# Substitutions in a minibinder against a replicative helicase

The target was a replicative helicase.

Target sequence: MINEQPQPKEGALPLASEFVKKIKEERTAGLPPRSVYDAYRGIKLDDALDYITELGKLREERFSLDNDTLALGYAKAVSWLLALPHPEIDDPMKGLIVTGETGTGKTLLVTLLRDLSEMLGVQRPFYDGVNSRRTMKPFLWNGETHALWHMADLMDSTDGRYTALDYRVLHIGDLGSEPATFQRYGNKASLADLINQRSDYGYRDAPIVATTNLPWSELQRYGDRAVSRLRGDCIEVRLVGVPDHRMNRTKTSI

Starting binder sequence: MSEEDFSRITRITIRSVAEGVAMLRAGASHDAVNARVAEVAGEIEDEEERNTYLTQAMTLLAPF

Here is the predicted structure of the unmutated complex.
Amino acid sequence: MINEQPQPKEGALPLASEFVKKIKEERTAGLPPRSVYDAYRGIKLDDALDYITELGKLREERFSLDNDTLALGYAKAVSWLLALPHPEIDDPMKGLIVTGETGTGKTLLVTLLRDLSEMLGVQRPFYDGVNSRRTMKPFLWNGETHALWHMADLMDSTDGRYTALDYRVLHIGDLGSEPATFQRYGNKASLADLINQRSDYGYRDAPIVATTNLPWSELQRYGDRAVSRLRGDCIEVRLVGVPDHRMNRTKTSI
Amino acid sequence: MSEEDFSRITRITIRSVAEGVAMLRAGASHDAVNARVAEVAGEIEDEEERNTYLTQAMTLLAPF
């Protein structure tokens, strides 16, 4: 470590103008290769699926991935987390948006992904404004930051800098559950402002991890720009409702 | 630590945490669970492996 200067708050983003300039310069130089994530552990998908299944059982005794549709969603999500090859993932450095109707287990999936990331020590390269380069940082997020929490935080901000910009990985639980617009200092505001600001930093250095009960057509309440950015900046994992519990598959005997 | 050793330690952690959660659900105290976690740690000879196990186990048990 060569930096002897006082450190900024851990996870805090630099000032927007400074960050944009540095990121633009470094993006032309490229980012570490995707395989960097695999090299630190060499973890196979099947093993990670076993791990996340056991983590799920700790939280819900009857948790299983016997349902094929659910298992495919988990495989995509775990592949995203660990940067493993998956035909529907063009860039694992994107954020994540978990979609599906109420009760499909979206919050549980995001919770288990965080548990798995912490247990396995998953790291991602993030821009370090102090050292003007990217360094490997833990890939974790605050599981308690829901859309209503972010709305309240934005409404209470007094200096024009959102607390949400202090998160390296921004979790937005139940995106769309908040009012479409709200008042901030006499002006209309929405979480579209937050989505757009994160996208301006770039999804590699300011990823979003979100869940939503709303279809994309209803997410248009944030406007074309924010929705286009969210779709482009995030890998989508769609969870489909599992029919009656009796429909879950059971594994045959070994 | 090798990939093989890390995977082995991770599976030990998962089993130990599952036991600890089952103990809590059956009414055991957190002190009893912590004692059991420490007992398992005592069976791990290598310091790096033991520290990995303890970090993983305490992290996973914290919300319970």
């Amino acid at each position: 470590m060569i930096n002897e200067q006082p450190q900024p708050k851990e996870g805090a983003l630099p000032l927007a103008s400074e960050f944009v300039k540095k990121i633009k310069e470094e993006r032309t130089a490229g980012l570490p290769p995707r395989s960097v994530y695999d090299a630190y552990r060499g973890i196979k998908l099947d093993d990670a699926l076993d791990y996340i299944t056991e983590l799920g059982k700790l939280r819900e005794e009857r948790f299983s991935l016997d349902n094929d549709t659910l298992a495919l969603g988990y495989a995509k999500a775990v592949s995203w987390l660990l940067a493993l090859p998956h035909p529907e993932i063009d860039d694992p450095m994107k954020g994540l948006i978990v979609t599906g109707e109420t009760g499909t287990g979206k919050t549980l999936l995001v919770t288990l992904l965080r548990d798995l990331s912490e247990m396995l020590g998953v790291q991602r390269p993030f821009y370090d404004g102090v050292n003007s380069r990217r360094t490997m940082k833990p890939f974790l997020w605050n599981g308690e930051t829901h859309a209503l929490w972010h709305m309240a935080d934005l409404m209470d901000s007094t200096d024009g800098r959102y607390t949400a910009l202090d998160y390296r990985v921004l979790h937005i639980g139940d995106l769309g559950s908040e009012p479409a617009t709200f008042q901030r200092y006499g002006n209309k505001a929405s979480l579209a402002d937050l989505i757009n600001q994160r996208s301006d930093y770039g999804y590699r250095d300011a990823p979003i991890v979100a869940t939503t009960n709303l279809p994309w057509s209803e997410l248009q309440r944030y406007g074309d720009r924010a929705v286009s950015r969210l779709r482009g900046d995030c890998i989508e994992v769609r969870l489909v409702g599992v029919p009656d519990h009796r429909m879950n598959r059971t594994k045959t005997s070994i | 630590m090798s990939e093989e050793d890390f995977s082995r330690i991770t599976r030990i952690t998962i089993r130990s945490v599952a036991e600890g959660v089952a103990m809590l659900r059956a009414g055991a105290s957190h002190d009893a669970v912590n004692a059991r976690v420490a007992e398992v740690a005592g069976e791990i000879e290598d310091e790096e492996e033991r520290n990995t196990y303890l970090t993983q186990a305490m992290t996973l048990l914290a919300p319970f």

All structures and changes in binding described here were computed, not measured.

## A18L + R25Y

The first mutant replaced Ala18 with leucine and Arg25 with tyrosine in the binder's first helix, and it ranked worse than the starting design. Both substitutions added hydrophobic surface, but neither binder could be placed reliably on the target, so no contacts explained the result. The starting design remained the current lead.

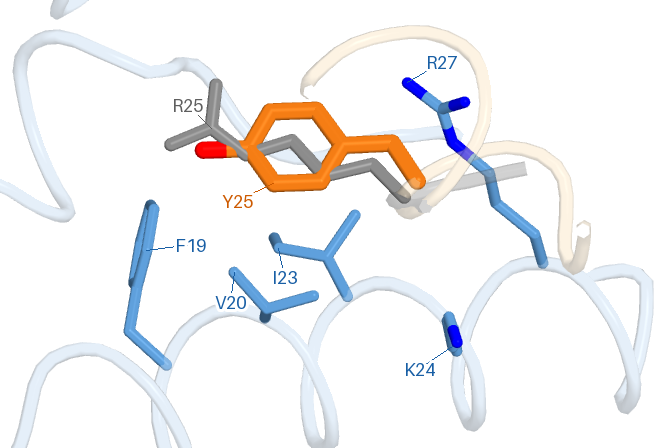
R25Y is shown near target Phe19, Ile23 and Arg27, with the old side chain gray, the new one orange and target residues blue. The close-ups each come from a single predicted structure, whose polar contacts are dashed; only those that persist from model to model count as bonds in the text.

## T10Y

Tyrosine in place of Thr10, also in the binder's first helix, was inferior by the score. A small polar side chain became a large aromatic one, but with the binding geometry uncertain before and after, the cause stayed unknown.

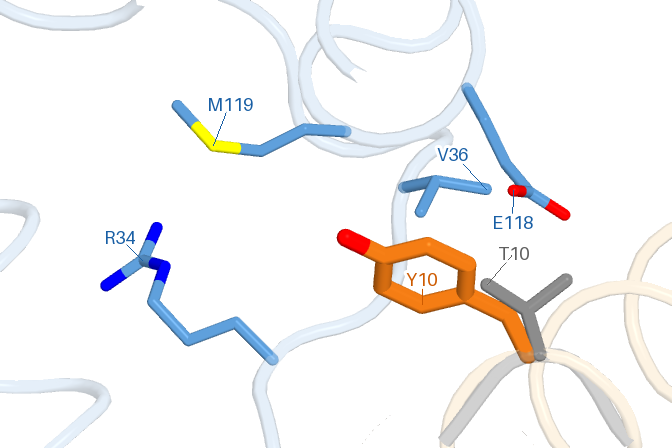
T10Y is shown with target Arg34, Val36, Glu118 and Met119.

## F64N

Changing the binder's terminal loop residue, Phe64, to asparagine gave a mutant expected to be a weaker binder. The substitution traded a hydrophobic ring for a polar amide, though neither could be assigned dependable target partners.

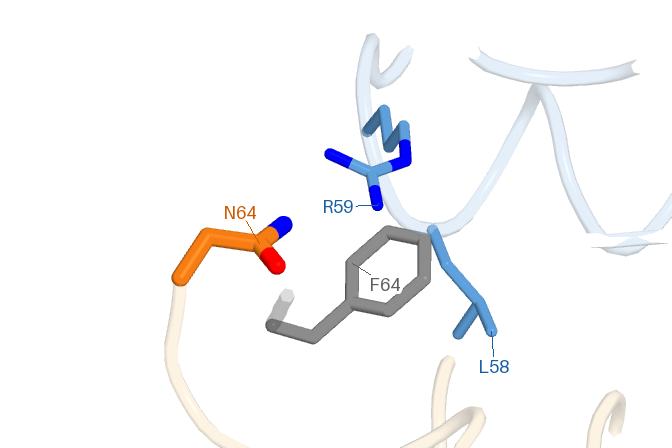
F64N appears beside target Leu58 and Arg59.

## E3R + F64K

Arginine for Glu3 in the first helix, combined with lysine for Phe64, ranked worse than the current lead. The pair made the binder more positively charged. Its placement remained unresolved, and the two effects could not be separated.

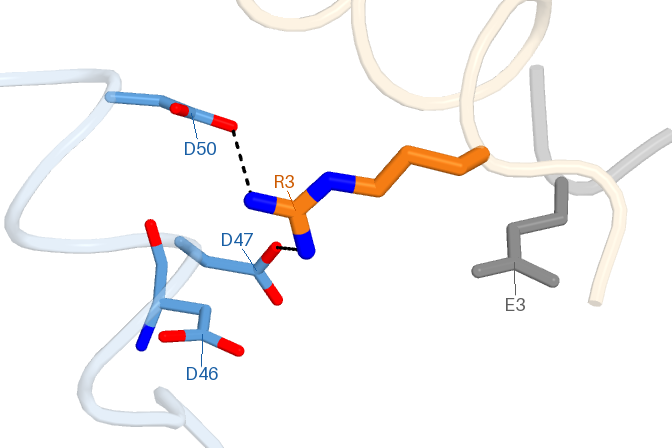
E3R is drawn with target Asp46, Asp47 and Asp50.

## F64T

With threonine replacing binder Phe64, the mutant was inferior by the score. No reliable contacts emerged. Every polar replacement at this position had fared worse, which suggested that the hydrophobic ring was useful.

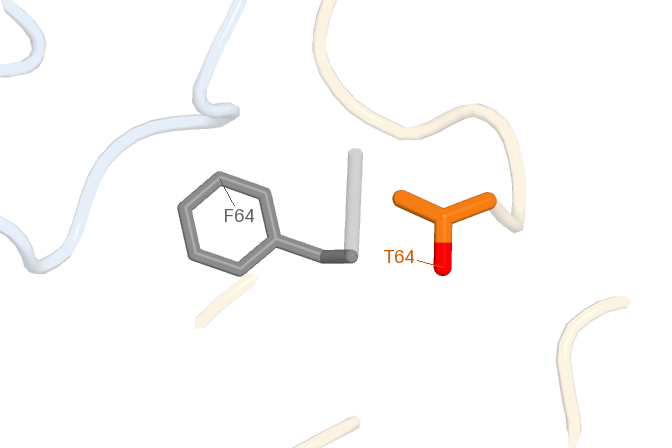
F64T is shown with no target residue close enough to be drawn.

## F6Q + R11W

This mutant exchanged Phe6 for glutamine and Arg11 for tryptophan, and it was predicted to bind more weakly. The binder's first helix lost a ring at one position and swapped a positive charge for a ring at the other. The modelled complex was too uncertain to show which mattered.

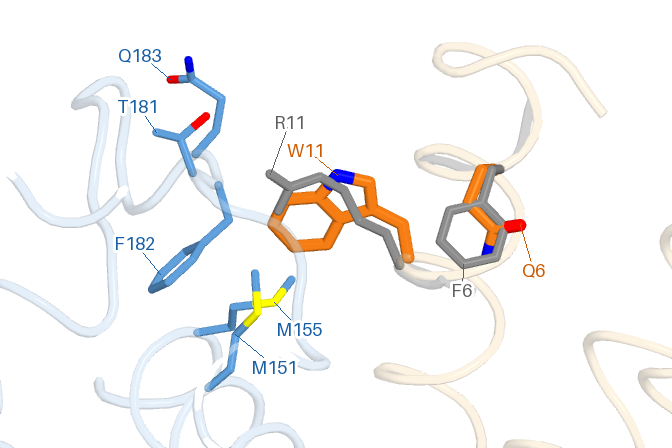
F6Q + R11W is shown with target Met151, Met155 and Phe182.

## F6Y + L60M

Tyrosine for Phe6, together with methionine for Leu60 in the binder's third helix, ranked worse. Both substitutions were conservative, adding a hydroxyl to a ring and making a branched side chain linear and flexible. There was again no settled interface from which to read a cause.

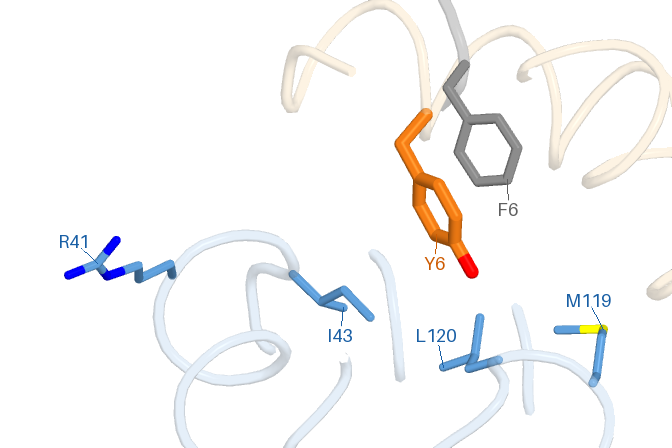
F6Y appears with target Arg41, Ile43, Met119 and Leu120.

## L60Y

Replacing binder Leu60 with tyrosine was expected to weaken binding. A bulky ring may have suited this position poorly, although no trustworthy contacts were available to support that inference.

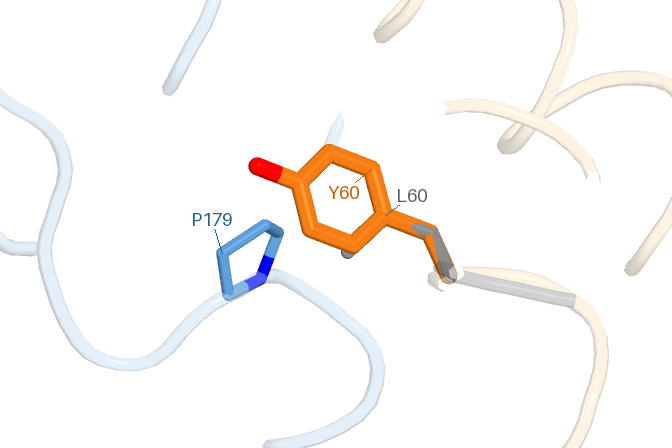
L60Y is drawn near target Pro179.

## R11Y + I14Y + P63Q

Tyrosines at Arg11 and Ile14 in the binder's first helix, with glutamine at Pro63 in its terminal loop, proved inferior by the score. The mutant gained aromatic bulk and lost proline's backbone constraint. Its position on the target was ill defined, and no single substitution could be blamed.

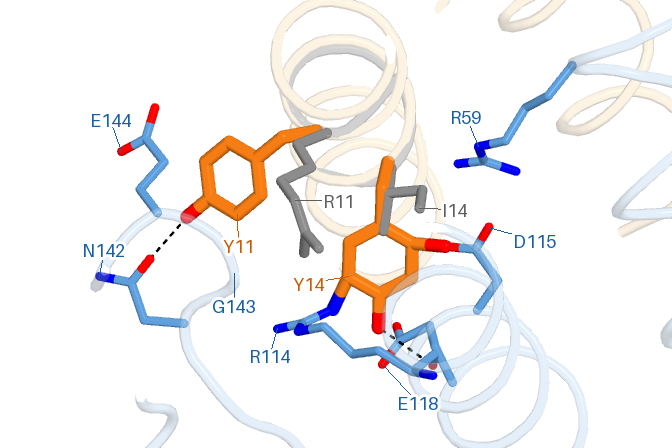
R11Y + I14Y is shown with target Arg59, Arg114, Asp115 and Glu118.

## I14M + Q56F + T59V

Here binder Ile14 became methionine, while Gln56 and Thr59 in the third helix became phenylalanine and valine, and the mutant ranked worse. The more hydrophobic third helix brought no well-defined interface to interpret. The starting design was still the current lead.

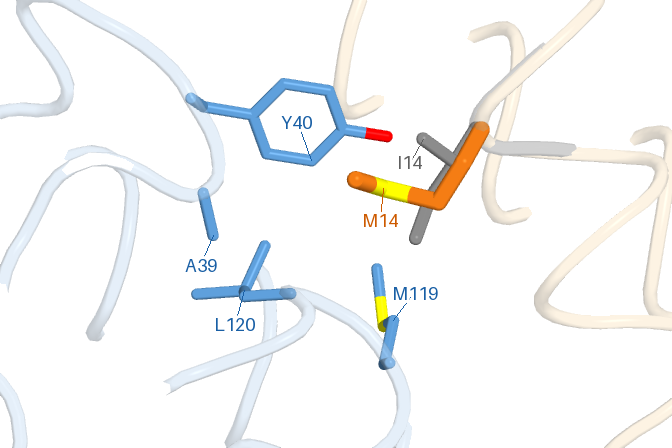
I14M appears with target Ala39, Tyr40, Met119 and Leu120.

## T10I + I14L

Isoleucine for Thr10 and leucine for Ile14, a turn apart on the binder's first helix, ranked far better than the current lead. Where the starting design had no reliable placement, this mutant made defined contacts. Binder Ile10 lay against target Tyr51, Met119 and Leu120, and binder Leu14 nestled among target Tyr51, Glu54, Leu55 and Met119.

These helical target residues formed a largely hydrophobic patch, a natural partner for aliphatic side chains. Leucine is the same size as isoleucine but branches farther from the backbone and favors helices more, so it may have fitted better. This mutant alone could not apportion the credit, and both substitutions were carried forward.

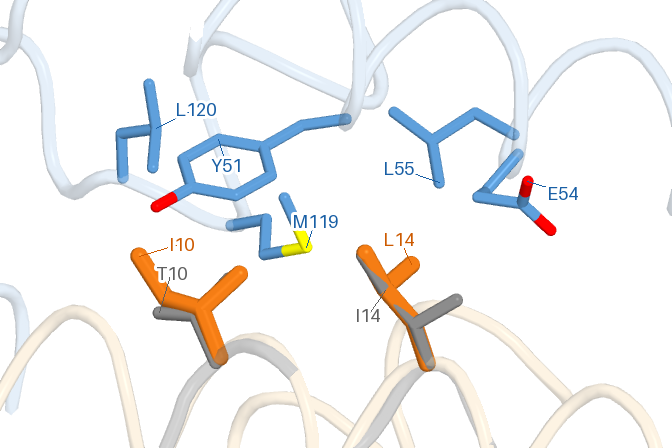
T10I + I14L is shown with target Tyr51, Glu54, Leu55, Met119 and Leu120.

## I10T + V17A + R25K

Returning Ile10 to threonine, while changing Val17 to alanine and Arg25 to lysine in the same binder helix, gave a mutant superior by the score. Thr10 kept contact with target Tyr51 and Met119 but not Leu120. Ala17 touched target Leu58, as valine had. Arg25 had formed a hydrogen bond to the backbone of target Leu58, whereas Lys25 found no consistent partner.

Those losses did not explain the gain, though the binder also shifted and may have seated more favorably. Isoleucine at position 10 was evidently dispensable here, which pointed to Leu14 as the likelier source of the preceding improvement. This mutant became the current lead.

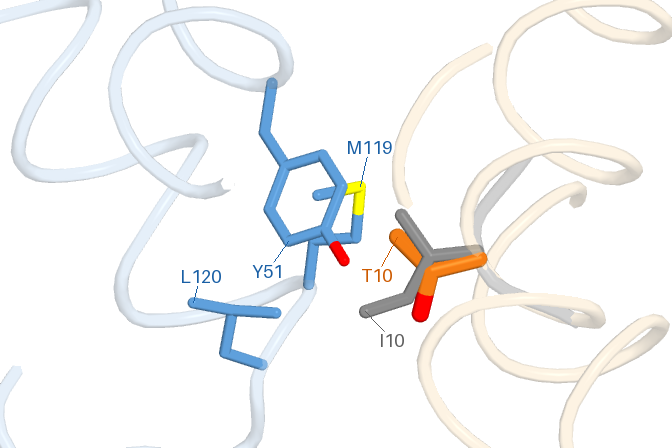
I10T is drawn with target Tyr51, Met119 and Leu120.

## L14A + Q56M + L60F

Alanine at binder Leu14, methionine at Gln56 and phenylalanine at Leu60 produced a mutant expected to be a far weaker binder. In the current lead, Leu14 filled the patch around target Tyr51 and Leu55, Gln56 rested on target Met119 and hydrogen-bonded to its backbone, and Leu60 met target Leu55 and Met119.

The mutant could no longer be placed with confidence. Alanine removed most of a packing side chain, methionine lacked glutamine's hydrogen-bonding amide, and phenylalanine may have crowded the interface. Any of these could have contributed, and none was kept.

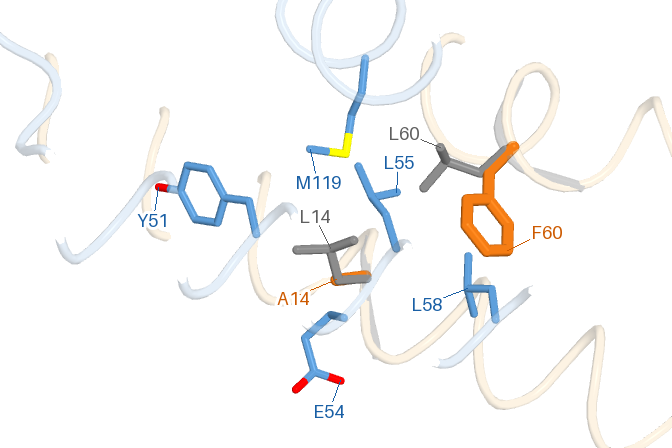
L14A + L60F is overlaid on the earlier design's pose, with target Tyr51, Glu54, Leu55, Leu58 and Met119.

## L60V

Shortening binder Leu60 to valine ranked better than the current lead. Valine touched the same target residues, Leu55 and Met119, while the binder moved on the target. A smaller hydrophobic side chain may have let the third helix settle more comfortably. That reading agreed with the poorer results for tyrosine, methionine and phenylalanine here, although the latter two came with other substitutions. L60V was carried forward.

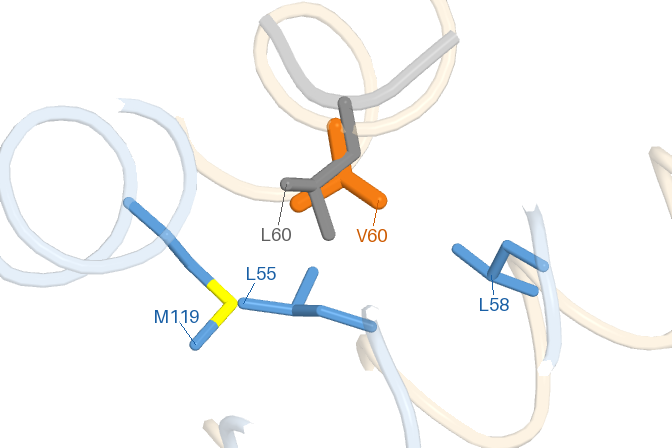
L60V appears with target Leu55, Leu58 and Met119.

## P63K

Lysine in place of Pro63 in the binder's terminal loop left the ranking about the same. Proline had leaned on target Arg59. Lysine instead lay against target Asp115 and formed salt bridges with it and Glu118, but it also approached the positive charge of target Arg114. Elsewhere, binder Thr10 lost its contact with target Met119. The gains and costs plausibly cancelled, and Pro63 was retained.

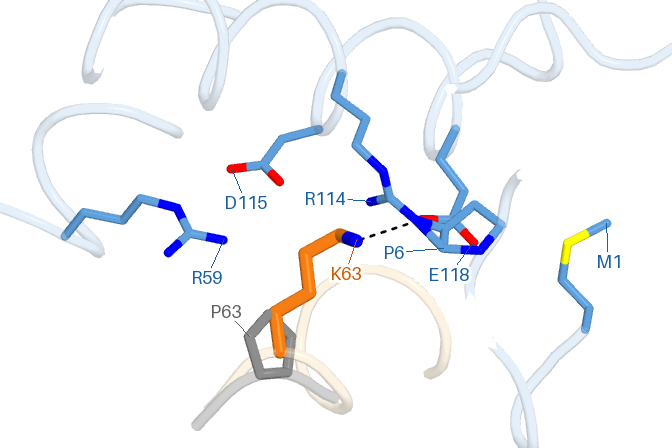
P63K is shown with target Arg59, Arg114, Asp115 and Glu118.

## I14L + V17A + R25K + L60V

The best design overall carried these four substitutions. It ranked far better than the starting design, and its interface was predicted with confidence.

Final binder sequence: MSEEDFSRITRITLRSAAEGVAMLKAGASHDAVNARVAEVAGEIEDEEERNTYLTQAMTVLAPF

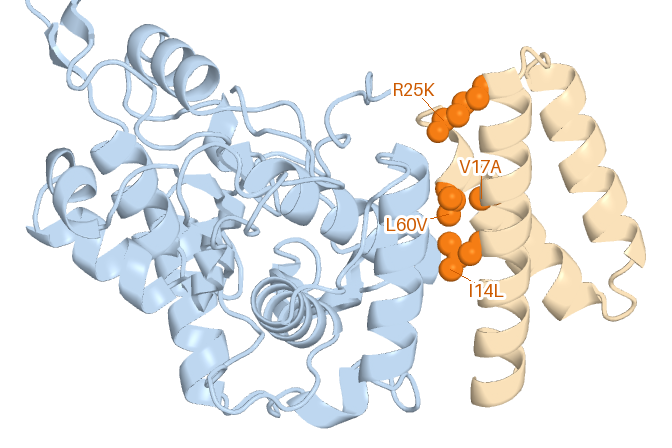
The whole final complex is shown with the target pale blue, the binder pale orange and the side chains of I14L + V17A + R25K + L60V as orange spheres.

The predictions favored a binder that covered the hydrophobic surface of target Tyr51, Leu55, Leu58, Met119 and Leu120 with closely fitting side chains. At the center, they favored leucine at binder position 14 and a compact valine at 60. Hydrophobic residues extended the interface, with binder Phe6 on target Ile43 and Leu120, Val21 on target Leu58, Pro63 on target Arg59, and Phe64 on target Leu58 and Arg59. Threonine sufficed at binder position 10.

Polar contacts bordered this core, although none was tested alone. Binder Ser7 hydrogen-bonded to target Tyr51, the amide-bearing Gln56 bonded to the backbone of target Met119, and the positive Arg11 formed salt bridges with target Asp47 and Asp50.

The predictions disfavored aromatic bulk at binder positions 10 and 60 and polar replacements for Phe64. Mutants with alanine, methionine or tyrosine at position 14 also ranked worse, always alongside other substitutions. On this target, the shape of a hydrophobic side chain appeared to count for more than added size or extra salt bridges.